# Designing a minibinder for a Rhodospirillales thioesterase

How can a small protein grip the edge of a β-sheet and the helix beside it? This site on a thioesterase from Rhodospirillales presents backbone groups that need precisely aligned hydrogen-bond partners, amid nonpolar, polar and charged side chains. A binder must cover the greasy patches without leaving polar groups buried and unpaired.

Target sequence: MTGPAEDDPRKVPLAAYPYRFKIPTRFGDNDMLGHANNVAYSRYIETVVSYFQICEAGVDWAADRIAPVAVEALCRFHRSLSFPEVVHAGLRVGRIGNSSITFQIGLFGESDPEVPAATGHFIQAFSDRAAAKSVAIPADKRAVYERFL

Starting binder, 94 residues: MSTATVRVLLGNIGLRVRDESGLFVIEIWRKRDPDDDDDWELVERVKGKTEISPLSSLIELASQLLDVLQLASPFMTEDEQIELLKEMVREAAA

This is the structural model for those sequences.
Amino acid sequence: MTGPAEDDPRKVPLAAYPYRFKIPTRFGDNDMLGHANNVAYSRYIETVVSYFQICEAGVDWAADRIAPVAVEALCRFHRSLSFPEVVHAGLRVGRIGNSSITFQIGLFGESDPEVPAATGHFIQAFSDRAAAKSVAIPADKRAVYERFL
Amino acid sequence: MSTATVRVLLGNIGLRVRDESGLFVIEIWRKRDPDDDDDWELVERVKGKTEISPLSSLIELASQLLDVLQLASPFMTEDEQIELLKEMVREAAA
């Protein structure tokens, strides 16, 4: 049985995420109403996942033969943030499969770490680029992912 | 980059973009019960005529459609929002 946080991501506070990353909003992220648009939130989700994979897990998409490829993204938009707020992105590992990794993400305003502005998940599968097929998560990457459950 | 599935949700309306047989498919979903995040019904399914785009392009497309919808929503009922979204999805798939 999955925990309560997995059933309602809107109730998962920033503090529940073991990996946190600050993303300054940009003036161009706002729509005509002065709020960050949904495209910006989607980019923030990709940003935190990419930084985690590179900086924590040591993924090198330029050099690695075996690398994660995106297979699913889910974005839920709950409320607006606006420039010049700083987005506090929380990331945690939700599931580690044989070849796949699920990240759970929350995006928060600096003043409200209890209620996310957006939530989502990002699923990647490890692929052998030469063979064009899924392979097991490399042991070194799996060890990292286990620390961020 | 291989094929992927993208879901973008705003209130009671959702878009799902995915690969089916090498072509992208855009689906419009509507929540039947606002209090049940698992109770969604398929409203429209449109199969595109072009090869699937990278995941980031699919996320951007889905998010842009919902941005347009969000700007128009104070002037529209949910049914009108769905009809506008159908038109946008059909255009994107052409």

Every verdict on binding here comes from a computed assessment of a computed structure, and nothing is measured.

In the starting model, the binder's first strand pairs with the target's Val71 to Phe77 strand, while its first helix lies against target Asn38, Val39, Ser42 and Arg43. All substitutions are in the binder, and each mutant is built from, and compared with, the best design so far.

## 1. V6S

What happens when serine replaces Val6 in the binder's first strand?

Prediction: The effect is negative, so valine stays. Val6 only grazes target Ala73, and the mutant cannot be placed reliably on the target. Serine's polarity may be unwelcome here, though such a faint contact explains little.

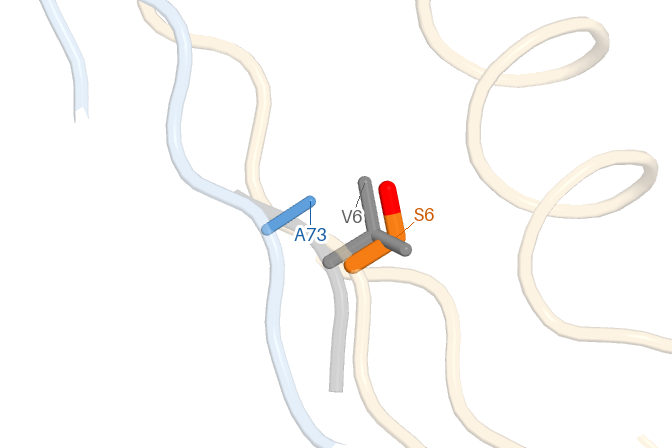
V6S beside target Ala73, with the old side chain gray, the new one orange and the target blue. Only one of the repeated predictions is pictured each time, with dashes for its possible hydrogen bonds; the text follows the consensus of the predictions, so the two can differ.

## 2. D37E + S63T

Does it matter if a loop residue and a helix residue each gain one carbon?

Prediction: The effect is neutral, and neither is kept. Binder Asp37 forms a salt bridge with target Arg10, close to the target's like-charged Asp8. Binder Ser63 rests against target Asn38 and Val39 and hydrogen-bonds to Ser42. The mutant's placement is too uncertain to show what survives.

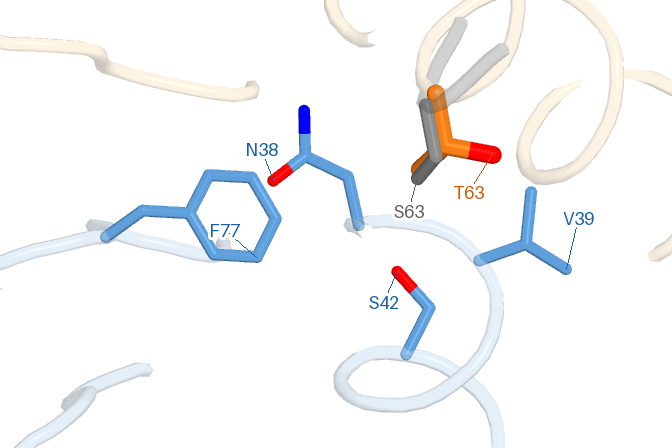
S63T with target Asn38, Val39, Ser42 and Phe77.

## 3. L10I

How does the first strand respond to exchanging leucine for its isomer?

Prediction: The effect is negative, and leucine remains. Binder Leu10 lies against target Phe77. Branching nearer the backbone may spoil that fit, but there is no dependable model of the mutant complex to check.

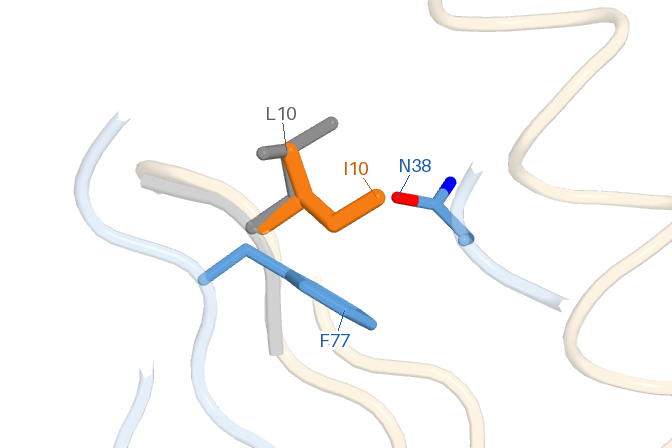
L10I near target Asn38 and Phe77.

## 4. A4L + S63D + Q70E

What follows from a larger loop residue and two new acids on the first helix?

Prediction: Their joint effect is negative, and all are discarded. Binder Ala4 brushes target Ala70 and Val71, while binder Ser63 and Gln70 hydrogen-bond to target Ser42 and Asn38, respectively. Partly burying two charges could be costly, but the mutant has no reliable placement and no single cause is isolated.

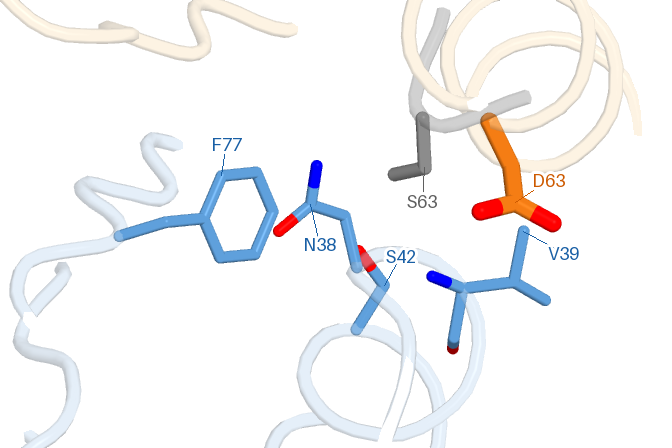
S63D laid onto the earlier design's pose, with target Asn38, Val39, Ser42 and Phe77.

## 5. V6A + V68D

What if a strand valine becomes alanine and a helix valine becomes aspartate?

Prediction: The effect is positive, and both carry forward. Binder Ala6 grazes target Ala73 as valine does, and position 68 has no lasting target contact either way. Binder Ile59 loses its contact with target Glu46. These contacts do not explain the gain, and neither substitution can claim it alone.

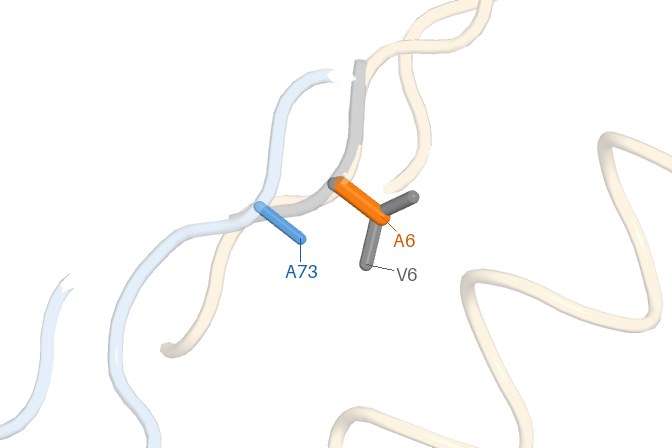
V6A next to target Ala73.

## 6. M1Q + A6I + L55V

How does the design fare with glutamine at its tip, a bulkier position 6 and a shorter position 55?

Prediction: A large negative effect rules this mutant out. Beforehand, binder Met1 touches target Ser127, Ala6 skims target Ala73, and Leu55 nestles among target Ala70, Val71, Glu72 and Phe122. No trustworthy arrangement emerges afterward. Isoleucine may crowd the strand or valine may leave a gap, but the three changes cannot be separated.

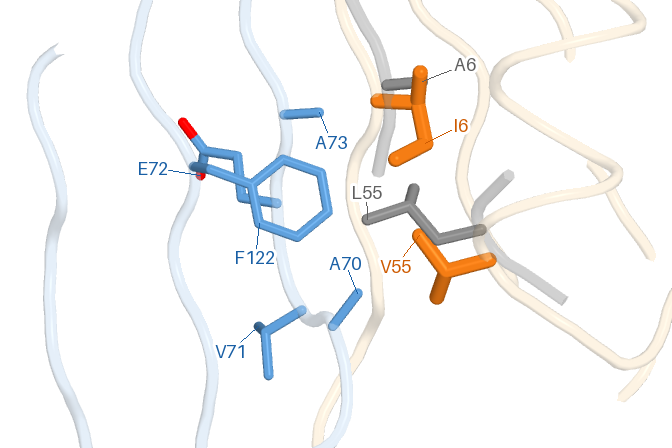
L55V and A6I with target Ala70, Val71, Glu72, Ala73 and Phe122.

## 7. D37R + I59V + D67L

What comes of reversing a loop charge, trimming a helix residue and making a helix acid nonpolar?

Prediction: The combination has a negative effect and is dropped. Binder Asp67 hydrogen-bonds to target Asn38 and to the backbone of Asn38 and Val39, whereas leucine only touches target Asn37. Binder Arg37 lacks the bridge to target Arg10, and Val59 keeps target Ser42 but loses Ala73. Binder Leu66 and Gln70 also let go of target Phe77 and Asn38, respectively. The missing hydrogen bonds are one plausible cause among several.

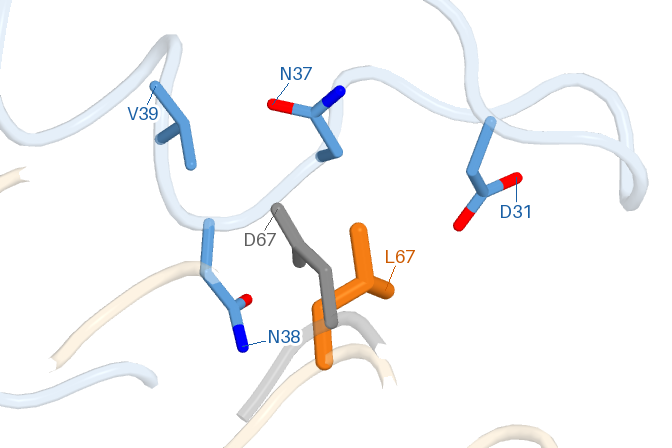
D67L among target Asp31, Asn37, Asn38 and Val39.

## 8. L9Q

What does a polar amide do in place of the first strand's Leu9?

Prediction: The effect is neutral, so the best design so far stands. Binder Gln9 keeps the backbone hydrogen bonds to target Cys75 and Phe77, gives up packing against target Leu74, and adds a hydrogen bond to target Arg76. These changes may offset each other. The bridge from binder Asp37 to target Arg10 also disappears.

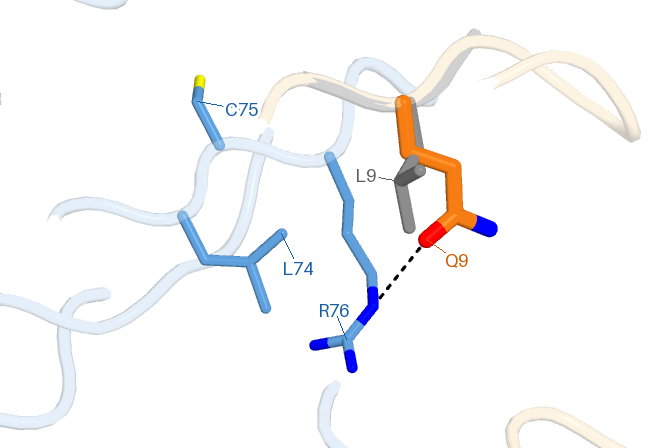
L9Q alongside target Leu74, Cys75 and Arg76.

## 9. L9Q + I59M + L66F

And if that glutamine comes with methionine and phenylalanine on the first helix?

Prediction: Together they have a positive effect, and all three are adopted. Binder Gln9 retains the strand pairing and leans on target Arg76. Like their predecessors, binder Met59 meets target Ser42 and Ala73, and Phe66 meets target Phe77. Binder Arg7 gains packing against target Glu72, while binder Asp37 loses its salt bridge. Since L9Q alone is neutral, the flexible methionine, the aromatic pairing or both probably contribute.

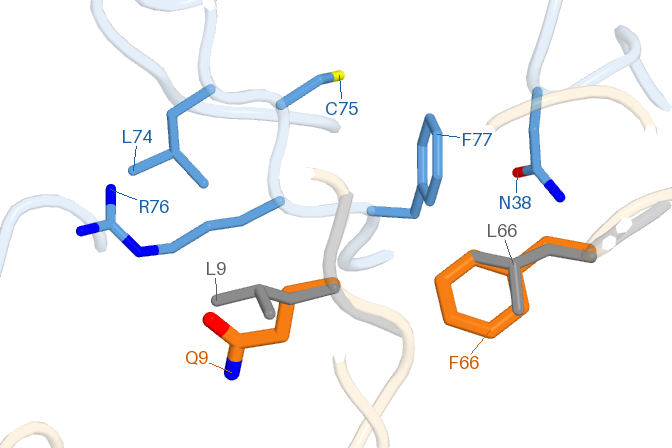
L9Q and L66F with target Asn38, Leu74, Cys75, Arg76 and Phe77.

## 10. L23G

What results from removing a side chain in the binder's third strand?

Prediction: The effect is positive, and Gly23 joins the best design so far. Neither leucine nor glycine holds a steady contact with the target, so the contacts offer no explanation. An indirect influence on the binder's fold is possible.

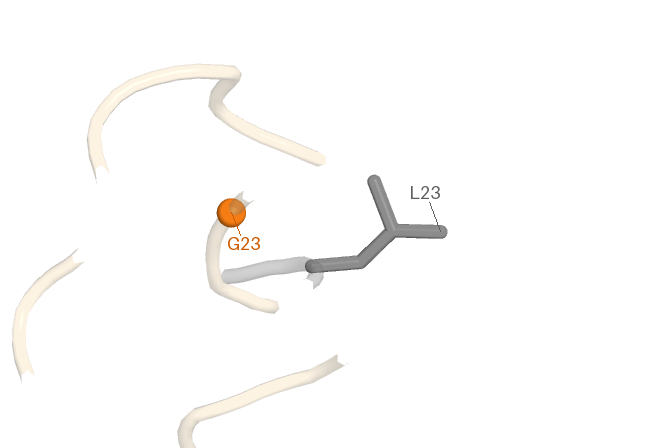
L23G, with no target residue near enough to draw.

## 11. V8A + G14M + S63A

How do two interface alanines and a second-strand methionine act together?

Prediction: Their net effect is neutral, and none is retained. Binder Ala8 still reaches target Phe77, Ala63 loses the hydrogen bond to target Ser42, and Met14 finds no steady target partner. Binder Met59 adds contacts with target Leu74 and Cys75, as Glu60 does with target Val39. Possibly offsetting this, binder Arg7 and Leu10 lose packing against target Glu72 and Phe77, respectively.

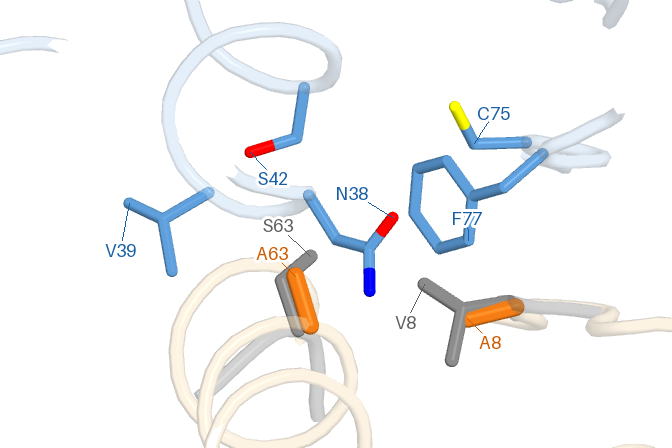
S63A and V8A with target Asn38, Val39, Ser42, Cys75 and Phe77.

## 12. D35L

Does exchanging a loop aspartate for leucine alter the outcome?

Prediction: The effect is negligible, and aspartate stays. Binder position 35 makes no persistent target contact with either side chain, which may be why its charge matters little.

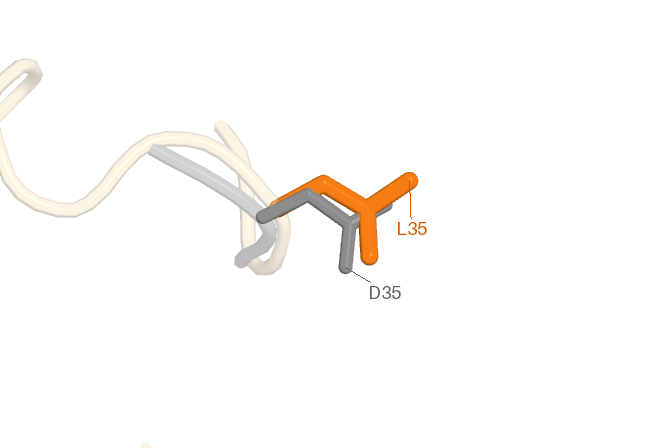
D35L, with no target residue within drawing range.

## 13. A4P

What does proline do in the loop just before the first strand?

Prediction: It has a positive effect and is carried forward. Where binder Ala4 only brushes target Ala70 and Val71, Pro4 sits against both. Its ring adds nonpolar surface and restricts the backbone, which may steady the entry into the paired strand.

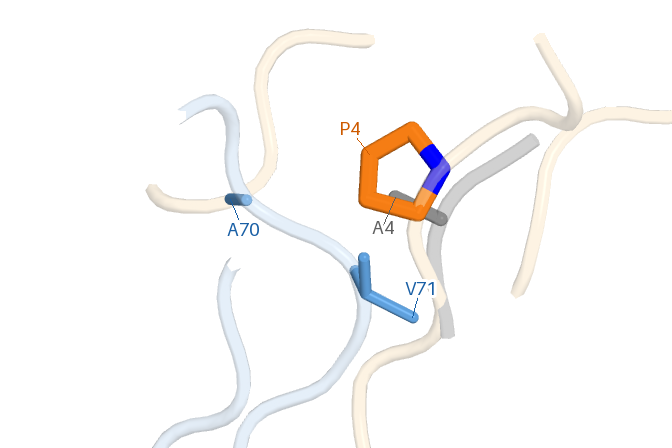
A4P beside target Ala70 and Val71.

## 14. E60P

What does proline do within the first helix?

Prediction: Here the effect is strongly negative, and glutamate remains. Binder Glu60 forms a salt bridge with target Arg43, whereas Pro60 merely skims target Val39. Binder Pro4 also loses target Val71. Proline lacks a backbone amide hydrogen, so helix distortion may compound the lost charge pair.

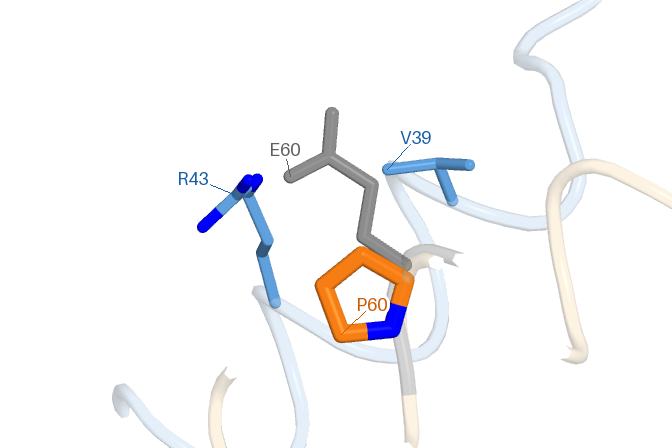
E60P with target Val39 and Arg43.

## 15. A6V + V8A

What if the first strand's alanine and valine at positions 6 and 8 trade places?

Prediction: The swap has a large negative effect and is rejected. Binder position 6 still grazes target Ala73, but Val8's packing against target Phe77 fades to faint contacts with Cys75 and Phe77. Binder Leu55 and Met59 shift their contacts, while Pro4 and Arg7 lose packing against target Val71 and Glu72, respectively. V8A is tolerated in mutant 11, which casts suspicion on Val6 or the pairing, although the backgrounds differ.

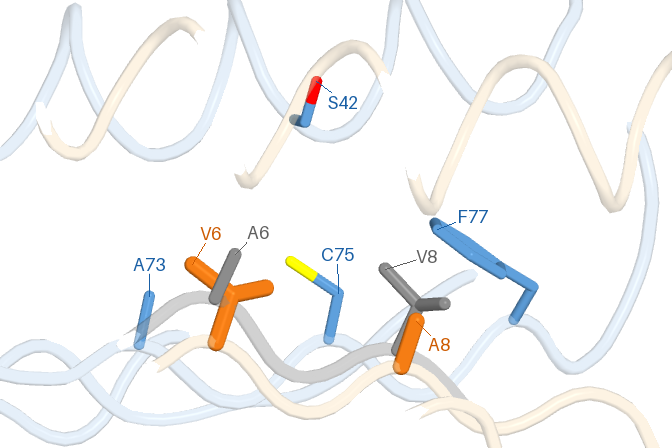
V8A and A6V with target Ser42, Ala73, Cys75 and Phe77.

## 16. D35L

How does the loop leucine behave now that binder Pro4 is present?

Prediction: Again the effect is neutral, and the substitution is left out. Neither aspartate nor leucine steadily engages the target.

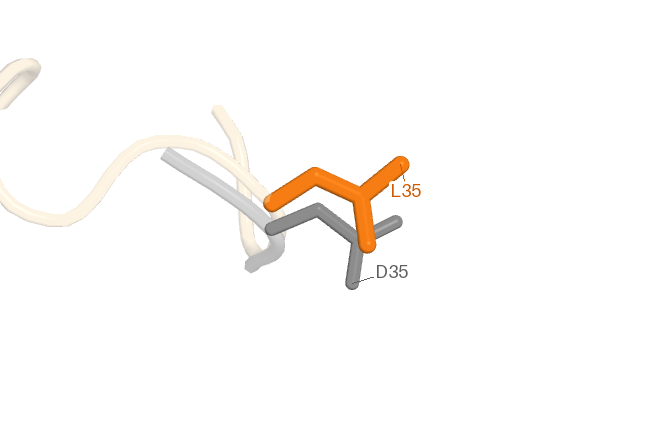
D35L, too far from the target for any of its residues to appear.

## 17. D35L + S63A

What happens when that leucine accompanies an alanine in the first helix?

Prediction: The pair has no appreciable effect and is not kept. Binder Leu35 still lacks a steady target contact. Binder Ala63 preserves the packing against target Asn38 and Val39 but cannot hydrogen-bond to Ser42.

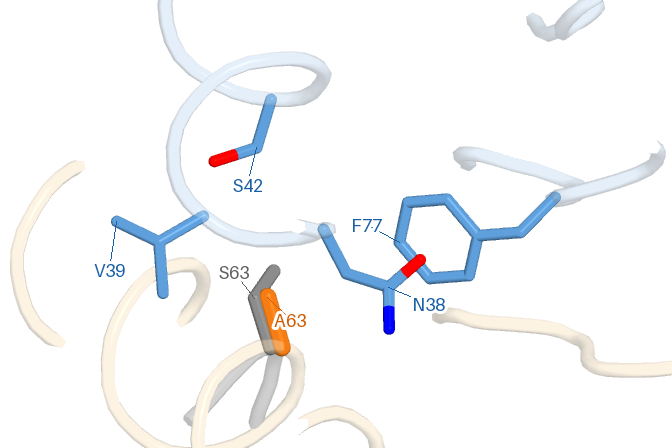
S63A among target Asn38, Val39, Ser42 and Phe77.

## 18. S63A

What is the effect of removing only the hydroxyl of binder Ser63?

Prediction: It is neutral, so serine stays. Alanine again contacts target Asn38 and Val39 without bonding to Ser42. That hydrogen bond may add little, or alanine's preference for helices may compensate for its loss.

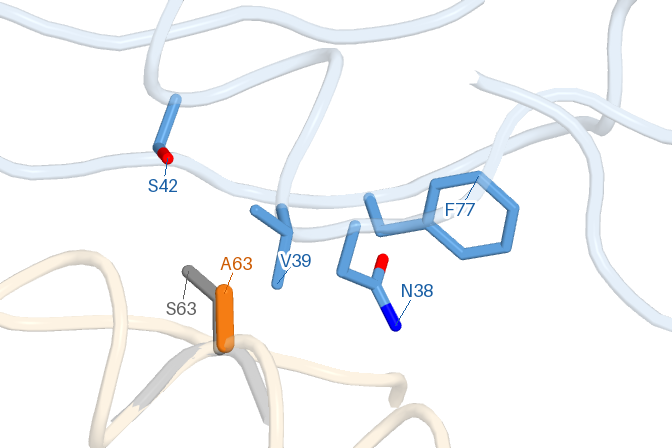
S63A with target Asn38, Val39, Ser42 and Phe77.

## What this target wants from a binder

The best design overall is mutant 13, which carries A4P + V6A + L9Q + L23G + I59M + L66F + V68D. Its interface is modelled with confidence, and the predicted effect relative to the start is strongly positive.

Final sequence: MSTPTARVQLGNIGLRVRDESGGFVIEIWRKRDPDDDDDWELVERVKGKTEISPLSSLMELASQLFDDLQLASPFMTEDEQIELLKEMVREAAA

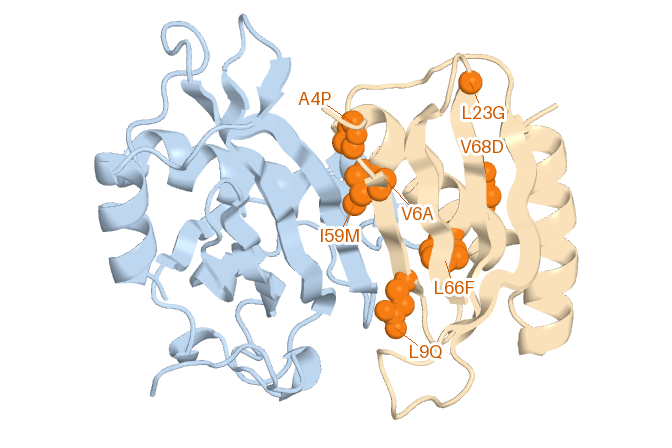
The final complex, with the target pale blue, the binder pale orange and side chains that differ from the start as orange spheres.

The predictions favor a binder strand whose positions 5, 7 and 9 pair with the backbone of target Val71, Ala73, Cys75 and Phe77, with binder Arg7 bridging to target Glu72. Proline at binder position 4 suits the nonpolar patch of target Ala70 and Val71. Small, nonpolar alanine appears preferable at position 6, though it is never tested alone, and position 9 accepts leucine or glutamine.

On the binder's helix, the favored design has nonpolar Leu55 and Met59 near target Ala73, while Phe66 joins the strand's Val8 against target Phe77. Polar partners complete the interface: binder Glu60 pairs with target Arg43, and binder Asp67 and Gln70 hydrogen-bond to target Asn38. Position 63 takes either serine or alanine. Away from the interface, binder Gly23 is favored for reasons the contacts do not reveal.

The predictions argue against serine at binder position 6, isoleucine at 10 and especially proline at 60. With less certainty, because the evidence comes from combined substitutions, they also discourage β-branched residues at 6, a shorter side chain at 55, acids at 63 and 70, and a nonpolar replacement for Asp67.